# Antibody mutations against a Moraxellaceae phage head-tail adaptor protein

Target, a phage head-tail adaptor protein from Moraxellaceae: MARLSRNQLKTPIEILRSIATTNDYGEPVDGEPSVVSTVFCEWLPISANAAITGKVQGVNITAKLYVDIETDIQSTDKIRLIETNQTYTVASVMPVPADKKIMVLCEQK

Starting antibody Fv: VH: EVQLVQSGAEVKKPGSSVKVSCKASGYTFTEYKMHWVRQAPGQGLEWIGYINPKLGRTKYAQKFQGRVTLTSDKSTSTAYMELSSLRSEDTAVYYCARFKPTPNVMDVWGQGTTVTVSS VL: DIQMTQSPSSLSASVGDRVTITCRASEHIFKALSWYQQKPGKVPKLLIYNADNLEEGVPSRFSGSGSGTDFTLTISSLQPEDVATYYCQHNLGMEYTFGQGTRLEIK

In silico complex, binder last:
């Protein structure tokens, strides 16, 4: 494989966030997750070797993706892969300003 | 209360530039993107672009790429839109609008600035 | 570029009528669509986000539906204060294109 597809931001995802609400007693609690935005990402599944290495080190990273640098994403968010309807927990958010992208590492739970 | 107050109406000749200001109050200016939208007389809304005041990053609609420049001044909580090489079809009301990322919408709008381009 | 086409361009209806306005995207936009209301002489106001979520403070007679390419704004019982132009807007991929608008009048 000489190179990846040139149209790299082609995978649609939803970014999900819980927003604080109040219960019947006026106390703050986390609300149900809601969609912050729907964006395209470059979805890069972790190879079998990388997945095995991660499990040995106690890390359960199952996906890597890139989104545009201006994307509103936080380390507490979840990602829903629209095509499979699978939800991933964001494990880390690492801006890559030189490429105008954010690298996001996710766990599937 | 959240307010966006824009600069006054402008009359310009074709080929010149215009710079519209949008002063924000009532919220933390750097935490929200600022969008610009225009509306020609009797026409619909047209998205121009946005600026992220925290990072200074911009995104422009393809139609305006190369003619529009969005800037901001954190110290005065003011966003600016400059449109160059004006044509008569740029005659419109220009709005600034605060972008609320949850739920990903333009929730507060400035009063609009009328820009008239005529010879 | 994703184009948003609204139908009809204008309509007249009577108070109490059920009014339906449609919006079609040229490409699949999932549920990344908002509806805005612009009353004469006023700035636009958000009504619906994520295709079918009602914005806080908007009367419950407004509702939205749709996914993919075809979307609908419904006013269940038209009121005099609903005279406005209505715009759909997609926000997929941090691009923000409005439809051409639908002008609603009272007969």
């Amino acid at each position: 494989m000489a190179r990846l597809s040139r149209n790299q931001l082609k995978t649609p995802i939803e970014i999900l966030r819980s927003i604080a609400t109040t219960n019947d007693y006026g106390e703050p609690v986390d609300g149900e997750p809601s969609v912050v935005s729907t964006v395209f990402c470059e979805w890069l599944p972790i190879s079998a070797n990388a997945a095995i290495t991660g499990k040995v080190q106690g890390v359960n990273i199952t996906a890597k993706l890139y989104v545009d640098i201006e994307t509103d994403i936080q380390s507490t968010d979840k990602i829903r892969l629209i095509e499979t309807n699978q939800t991933y927990t964001v494990a880390s958010v690492m801006p890559v300003p030189a490429d105008k992208k954010i690298m996001v590492l996710c766990e599937q739970k | 209360e959240v307010q966006l107050v824009q600069s006054g109406a402008e009359v310009k000749k074709p080929g010149s530039s215009v710079k519209v200001s949008c002063k924000a109050s009532g919220y933390t200016f750097t935490e929200y993107k600022m969008h610009w939208v225009r509306q020609a007389p009797g026409q619909g809304l047209e998205w121009i672009g946005y600026i992220n005041p925290k990072l200074g990053r911009t995104k422009y609609a393809q139609k305006f790429q190369g003619r529009v420049t969005l800037t901001s001044d954190k110290s005065t909580s003011t966003a600016y839109m400059e449109l160059s090489s004006l044509r008569s079809e740029d005659t419109a009301v220009y709005y600034c609008a605060r972008f609320k990322p949850t739920p990903n919408v333009m929730d507060v709008w400035g009063q609009g600035t009328t820009v008239t381009v005529s010879s | 570029d994703i184009q948003m086409t609204q139908s009809p361009s204008s309509l007249s209806a009577s108070v109490g009528d059920r009014v339906t306005i449609t919006c079609r995207a040229s490409e699949h936009i999932f549920k990344a669509l908002s509806w805005y209301q612009q009353k004469p002489g006023k700035v636009p106001k958000l009504l619906i986000y994520n295709a079918d979520n009602l914005e806080e403070g908007v009367p419950s007679r407004f509702s939205g539906s749709g996914s993919g390419t075809d979307f609908t704004l419904t006013i269940s019982s038209l009121q005099p204060e609903d005279v406005a132009t209505y715009y759909c807007q997609h926000n997929l991929g941090m691009e923000y294109t409005f439809g051409q608008g639908t002008r609603l009048e009272i007969k």

All structures and binding effects here were computed rather than measured.

## The heavy chain and the region around target Glu70

Round 1 changed H:Lys33 to Asn and H:Arg57 to Lys (H: and L: mark the binder's sequentially numbered heavy and light chains; target residues have no prefix). H:Lys33 had hydrogen-bonded to the Glu70 backbone, while H:Arg57 lay against Ile69 and formed a salt bridge with Glu70. Together the mutations produced a predicted loss in binding. The variant could not be placed reliably on the target, so neither could be singled out.

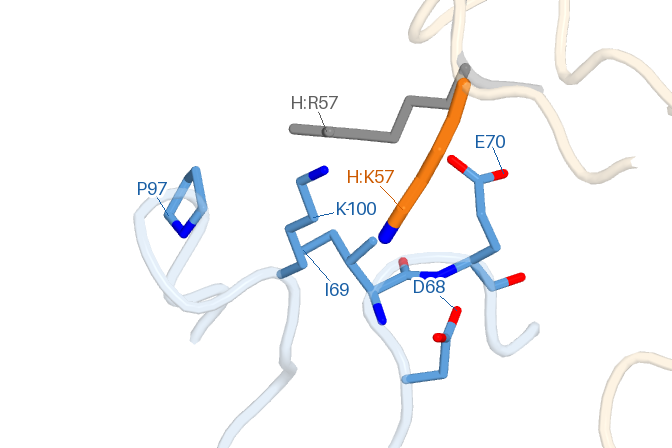
H:Arg57 to Lys, overlaid on the parent's pose near Ile69 and Glu70, with the old side chain gray, the new one orange and target residues blue. The close-ups each come from a single predicted structure, whose polar contacts are dashed; the text follows the consensus of the predictions, so the two can differ.

Round 2 changed H:Asn52, which hydrogen-bonded to Glu70, and H:Thr102, which touched Ile19, both to Phe. Afterward the binder was predicted to bind more loosely. Its placement was uncertain, but phenylalanine's inability to keep the Glu70 bond may have contributed.

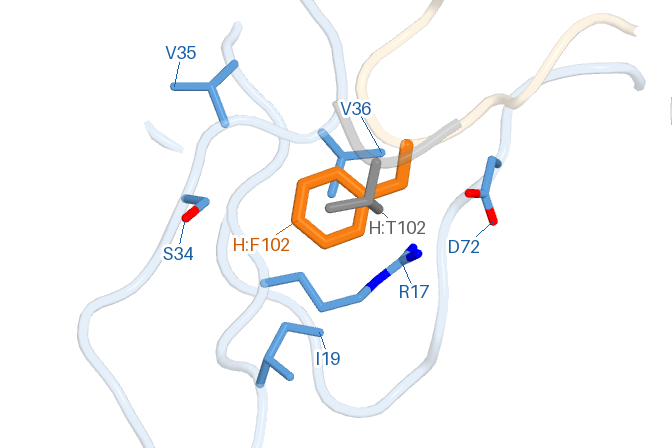
H:Thr102 to Phe near Ile19, Ser34 and Val36.

Round 3 tested H:Lys33 to Asn alone, replacing the partner of the Glu70 backbone. This variant was predicted to be a far weaker binder than the parent, the best design so far. No dependable complex emerged. Asparagine, shorter and uncharged, probably could not stand in for lysine beside this acidic loop. Why round 1 suffered less was unexplained.

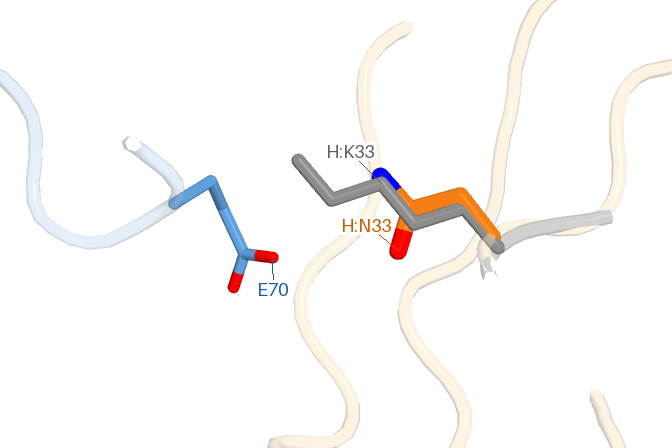
H:Lys33 to Asn, overlaid on the parent's pose beside Glu70.

Round 4 changed H:Pro103, which grazed Val36, and H:Asn104, which rested on Ser37, both to Asp. The pair produced a large computed loss in binding and left no clear binding position. Added negative charge or a loop loosened by losing proline could have been responsible.

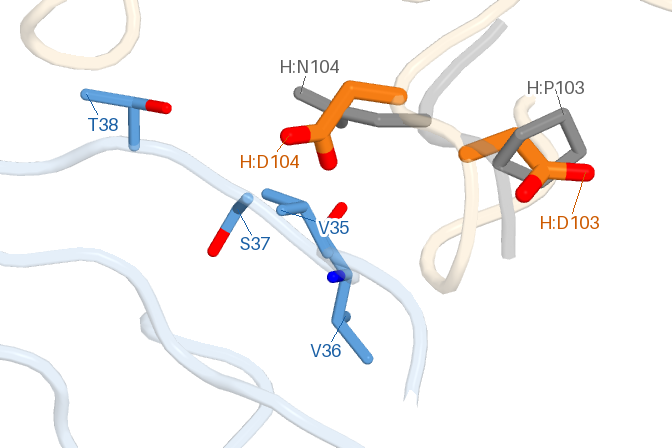
H:Pro103 to Asp and H:Asn104 to Asp, overlaid on the parent's pose near Val36 and Ser37.

Round 5 changed H:Tyr50 and L:Met94 to Arg. Both had contacted Glu70, and the methionine also met Thr71. After these mutations the binder was expected to bind much more loosely, with no trustworthy placement. Despite the nearby acid, these packing positions may have been unable to house two long, charged side chains.

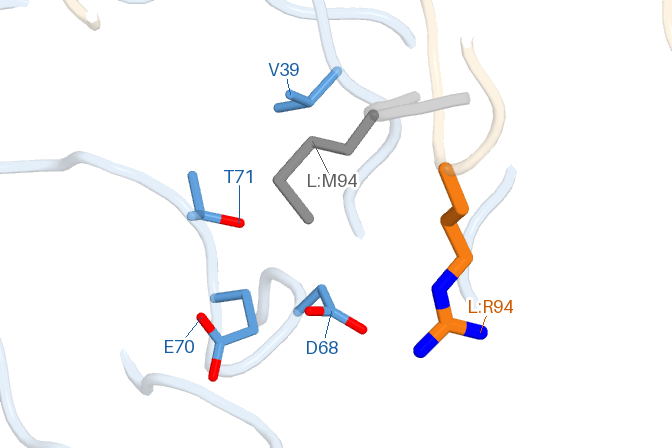
L:Met94 to Arg, overlaid on the parent's pose near Asp68, Glu70 and Thr71.

Round 6 changed H:Asn52, hydrogen-bonded to Glu70, to Gly, and L:Asn50, which brushed Val35, to Asp. The variant was modelled as a far weaker binder than the parent, and its contacts were unresolved. As in round 2, losing the Glu70 bond was a plausible cause, though not an isolated one.

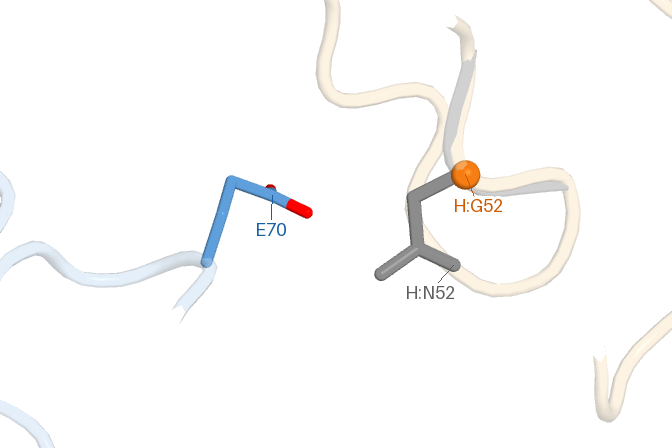
H:Asn52 to Gly, overlaid on the parent's pose beside Glu70.

## The light chain around target Thr38

Round 7 changed L:Phe30, which sat against Pro12, Thr38 and Ile82, to Ile. Introduced into the parent, it produced a large predicted loss in binding, and no convincing complex formed. Isoleucine is also hydrophobic, so this patch probably needed the ring's reach and flat face.

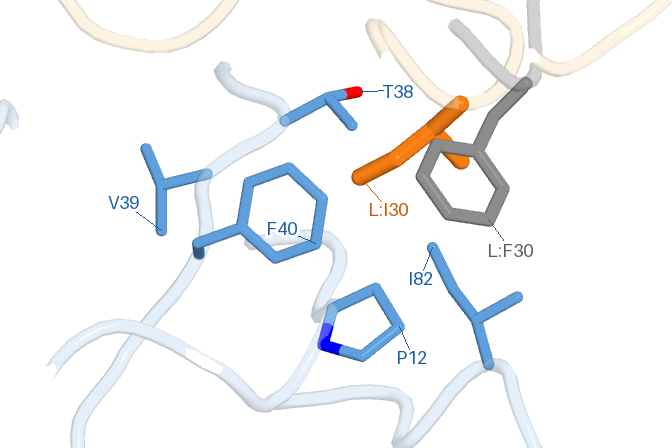
L:Phe30 to Ile near Pro12, Thr38 and Ile82.

Round 8 combined L:Phe30 to Ile with L:Gly93 to Ser. The glycine had shared a backbone hydrogen bond with Thr38. The binder was again predicted to bind much more loosely than the parent. Its position remained uncertain, and serine evidently did not compensate for the missing ring.

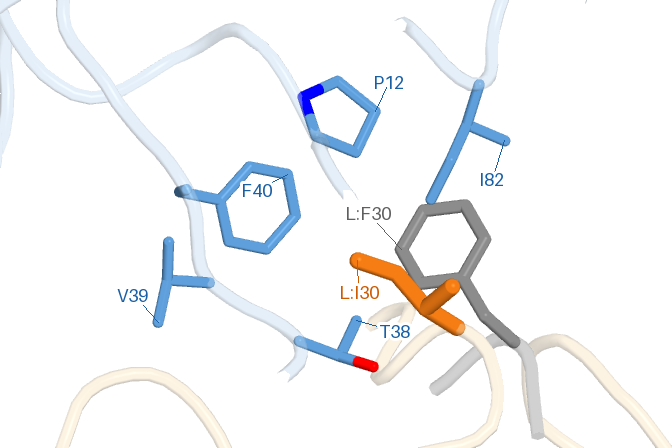
L:Phe30 to Ile among Pro12, Thr38, Phe40 and Ile82.

Round 9 changed H:Tyr50, against Glu70, to Phe, and L:Leu92, against Thr38 and Phe40, to Ile. The variant was about the same as the parent in predicted binding and was not kept. Both new residues preserved those contacts, suggesting that the tyrosine hydroxyl and the leucine's exact branching mattered little.

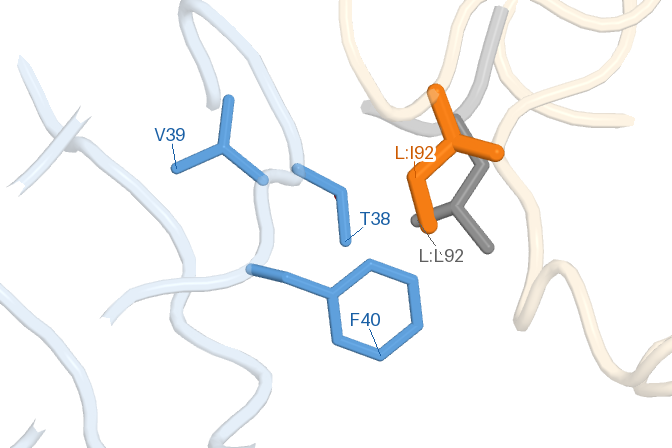
L:Leu92 to Ile beside Thr38 and Phe40.

## CDR-H2 and CDR-H3

Round 10 changed H:Arg57 to Tyr and H:Asn104 to Gln. The arginine had contacted Ile69 and paired with Glu70, and the asparagine had touched Ser37. The mutations produced a predicted gain in binding, and this design became the parent. H:Tyr57 lay against Ile69 and Glu70 without the salt bridge, H:Gln104 reached Val36, and L:Asn50 settled against Val35. Better packing may have outweighed the lost charge pair, although the two contributions were not separated.

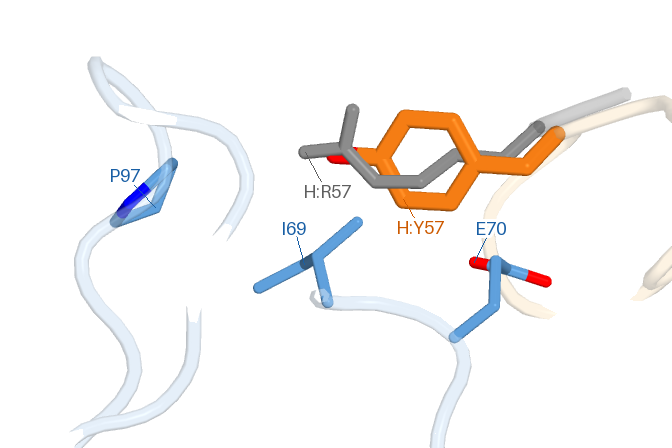
H:Arg57 to Tyr near Ile69, Glu70 and Pro97.

Round 11 changed H:Leu55 to Tyr and H:Pro101 to Asn. The leucine had only skimmed Glu70, as the proline had Arg17, Val36 and Asp72. Afterward the binder was expected to bind more loosely. H:Tyr55 found no lasting contact, though H:Asn101 met Asp72 and H:Tyr50 gained contact with Glu70. These contacts did not explain the loss; proline's stiffness may have mattered.

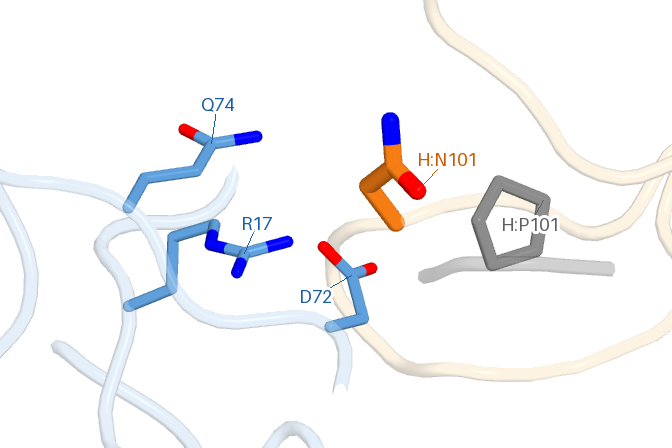
H:Pro101 to Asn near Arg17, Asp72 and Gln74.

## The target strand from Ser34 to Phe40 and its surroundings

Round 12 changed L:Gly93, whose backbone bonded to that of Thr38, to Asn. This variant was a stronger predicted binder than the parent and replaced it. L:Asn93 kept that bond, leaned on Phe40 and hydrogen-bonded to its backbone, while H:Gln104 picked up Ser37. A small amide apparently suited the strand's available backbone groups.

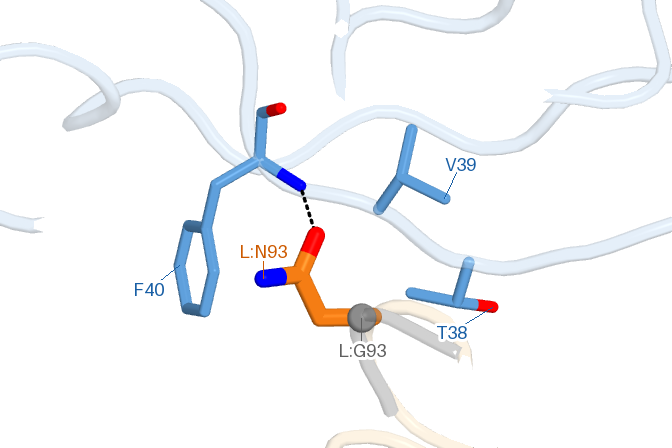
L:Gly93 to Asn along Thr38, Val39 and Phe40.

Round 13 changed L:Phe30, now against Pro12, Thr38, Phe40 and Ile82, to Tyr, and the strand-bonded L:Asn93 to Arg. Together they produced a computed loss in binding. L:Tyr30 kept the ring's contacts, but L:Arg93 merely touched Phe40, losing the bonds to the strand. H:Thr102 left Ile19, H:Gln104 lost its bond to the Val36 backbone, and H:Lys33 traded its Glu70 backbone bond for a salt bridge. Poorer anchoring along the strand seemed the likeliest cause.

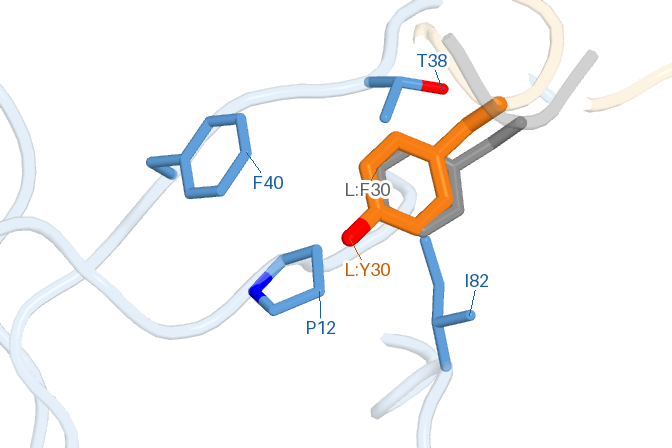
L:Phe30 to Tyr near Pro12, Thr38, Phe40 and Ile82.

Round 14 changed L:Phe30, on that same patch, to Glu, and L:Met94, against Asp68, Glu70 and Thr71, to Pro. The binder was then predicted to bind far more loosely and could not be positioned with confidence. A carboxylate probably suited the largely nonpolar patch poorly, and proline may have distorted CDR-L3.

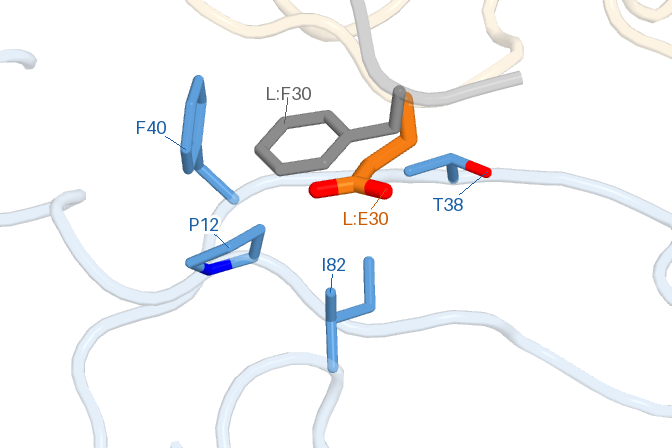
L:Phe30 to Glu near Pro12, Thr38, Phe40 and Ile82.

Round 15 changed H:Thr102, on Ile19, to Tyr, and L:Met94, on Asp68, Glu70 and Thr71, to Leu. The variant was predicted to be a stronger binder and became the parent. H:Tyr102 spanned Ile19 and Val36 and hydrogen-bonded to Ser34, while L:Leu94 retained Asp68 and Glu70. H:Lys33 added a salt bridge to Glu70, although H:Gln104 and L:Asn50 lost packing on the strand. Tyrosine's ring and hydroxyl plausibly helped, but neither this round nor the phenylalanine of round 2 tested the position alone.

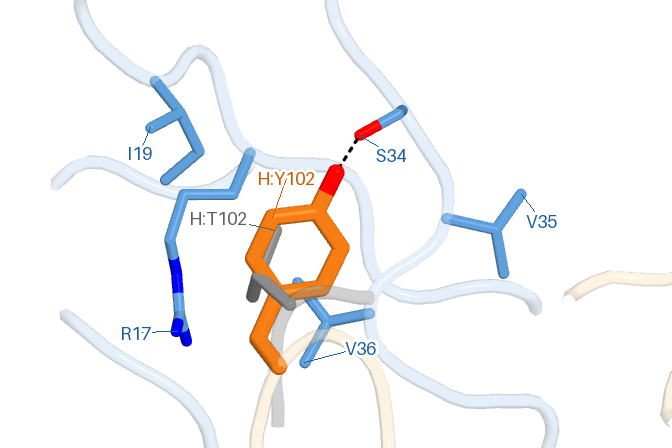
H:Thr102 to Tyr near Ile19, Ser34 and Val36.

Round 16 changed H:Tyr50 and L:Asn93 to Trp. The tyrosine had touched Glu70, and the asparagine had lain along Val39 and Phe40, bonding to the Thr38 and Phe40 backbones. The pair produced a large predicted loss in binding. H:Trp50 still met Glu70, but L:Trp93 lay against Arg6, Leu9 and Phe40 without those bonds. H:Gln104 and L:Asn50 also lost their strand bonds, and H:Lys59 gave up a salt bridge with Asp68 and approached the like-charged Arg6. The added bulk probably shifted the binder, at a cost that a new L:Glu95 salt bridge to Arg6 did not repay.

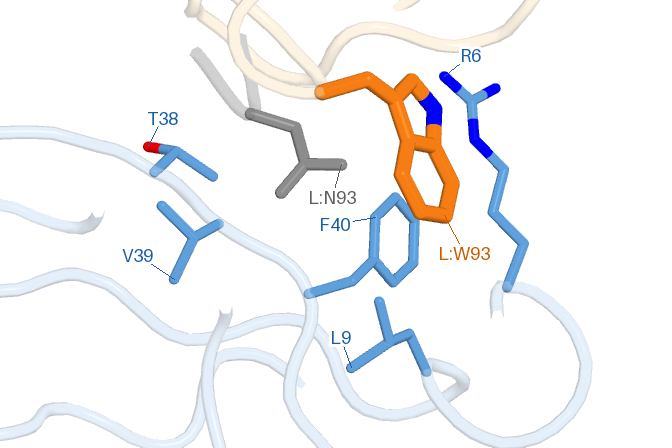
L:Asn93 to Trp near Arg6, Leu9 and Phe40.

Round 17 changed L:Phe30, on the patch around Pro12 and Ile82, to Leu, and L:Ala32, in marginal contact with Thr38, to Thr. Afterward the binder was expected to bind much more loosely. No reliable complex was found. The result fitted a need for the ring, though crowding by threonine was also possible.

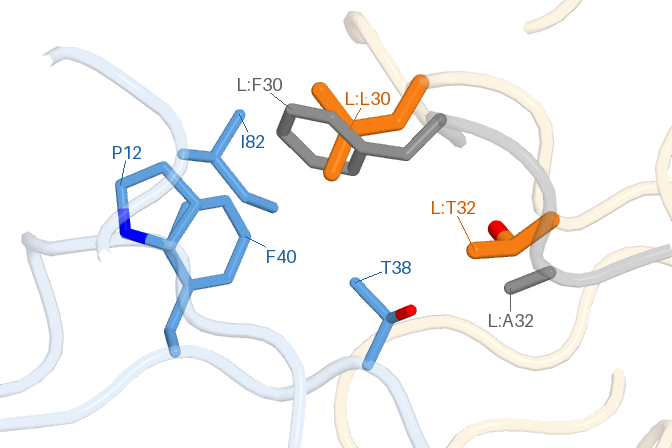
L:Phe30 to Leu and L:Ala32 to Thr near Pro12, Thr38, Phe40 and Ile82.

Round 18 changed only L:Asn93, bonded to the Thr38 and Phe40 backbones, to Phe. This variant was computed to be a far weaker binder than the parent. L:Phe93 touched Leu9 and Phe40, but those bonds disappeared, as did the links from H:Lys59 to Asp68 and H:Gln104 to Val36. As with arginine and tryptophan, a large side chain seemed to push the loop off the strand.

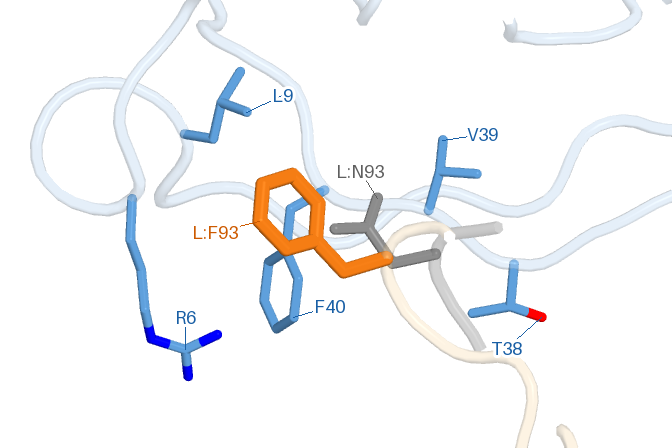
L:Asn93 to Phe near Leu9, Thr38 and Phe40.

## The whole interface

The best design came from round 15 and was predicted to bind far better than the start. It carried H:Arg57 to Tyr, H:Thr102 to Tyr, H:Asn104 to Gln, L:Gly93 to Asn and L:Met94 to Leu.

Final sequence: VH: EVQLVQSGAEVKKPGSSVKVSCKASGYTFTEYKMHWVRQAPGQGLEWIGYINPKLGYTKYAQKFQGRVTLTSDKSTSTAYMELSSLRSEDTAVYYCARFKPYPQVMDVWGQGTTVTVSS VL: DIQMTQSPSSLSASVGDRVTITCRASEHIFKALSWYQQKPGKVPKLLIYNADNLEEGVPSRFSGSGSGTDFTLTISSLQPEDVATYYCQHNLNLEYTFGQGTRLEIK

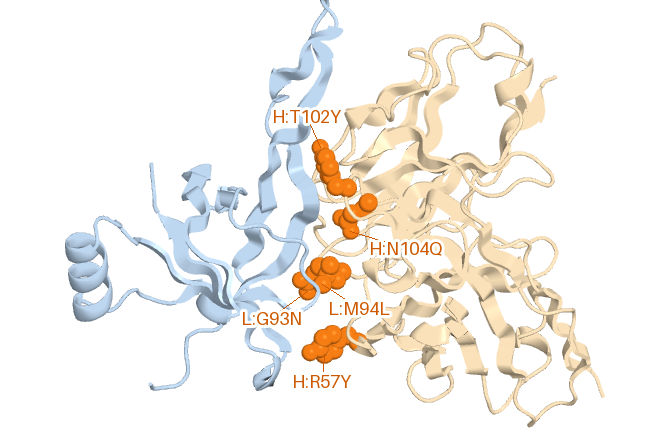
The final complex, with the target pale blue, the binder pale orange and side chains that differ from the start as orange spheres.

The predictions favored a binder that held both the Glu70 loop and the strand from Ser34 to Phe40. At the loop, they favored a long, positive side chain at H:Lys33 and probably a hydrogen-bonding amide at H:Asn52, surrounded by packing from H:Tyr50, H:Tyr57 and L:Leu94, with H:Lys59 pairing with Asp68. Along the strand, they favored an aromatic ring at L:Phe30, an aliphatic residue at L:Leu92 and a compact amide at L:Asn93. H:Tyr102 and H:Gln104 extended the hydrogen bonding, though each was tested only with another mutation.

The clearest changes to avoid were swapping H:Lys33 for a short neutral residue, removing the ring of L:Phe30 and adding bulk at L:Asn93. Paired mutations also argued against aspartates in CDR-H3 and arginines at the packing positions beside Glu70.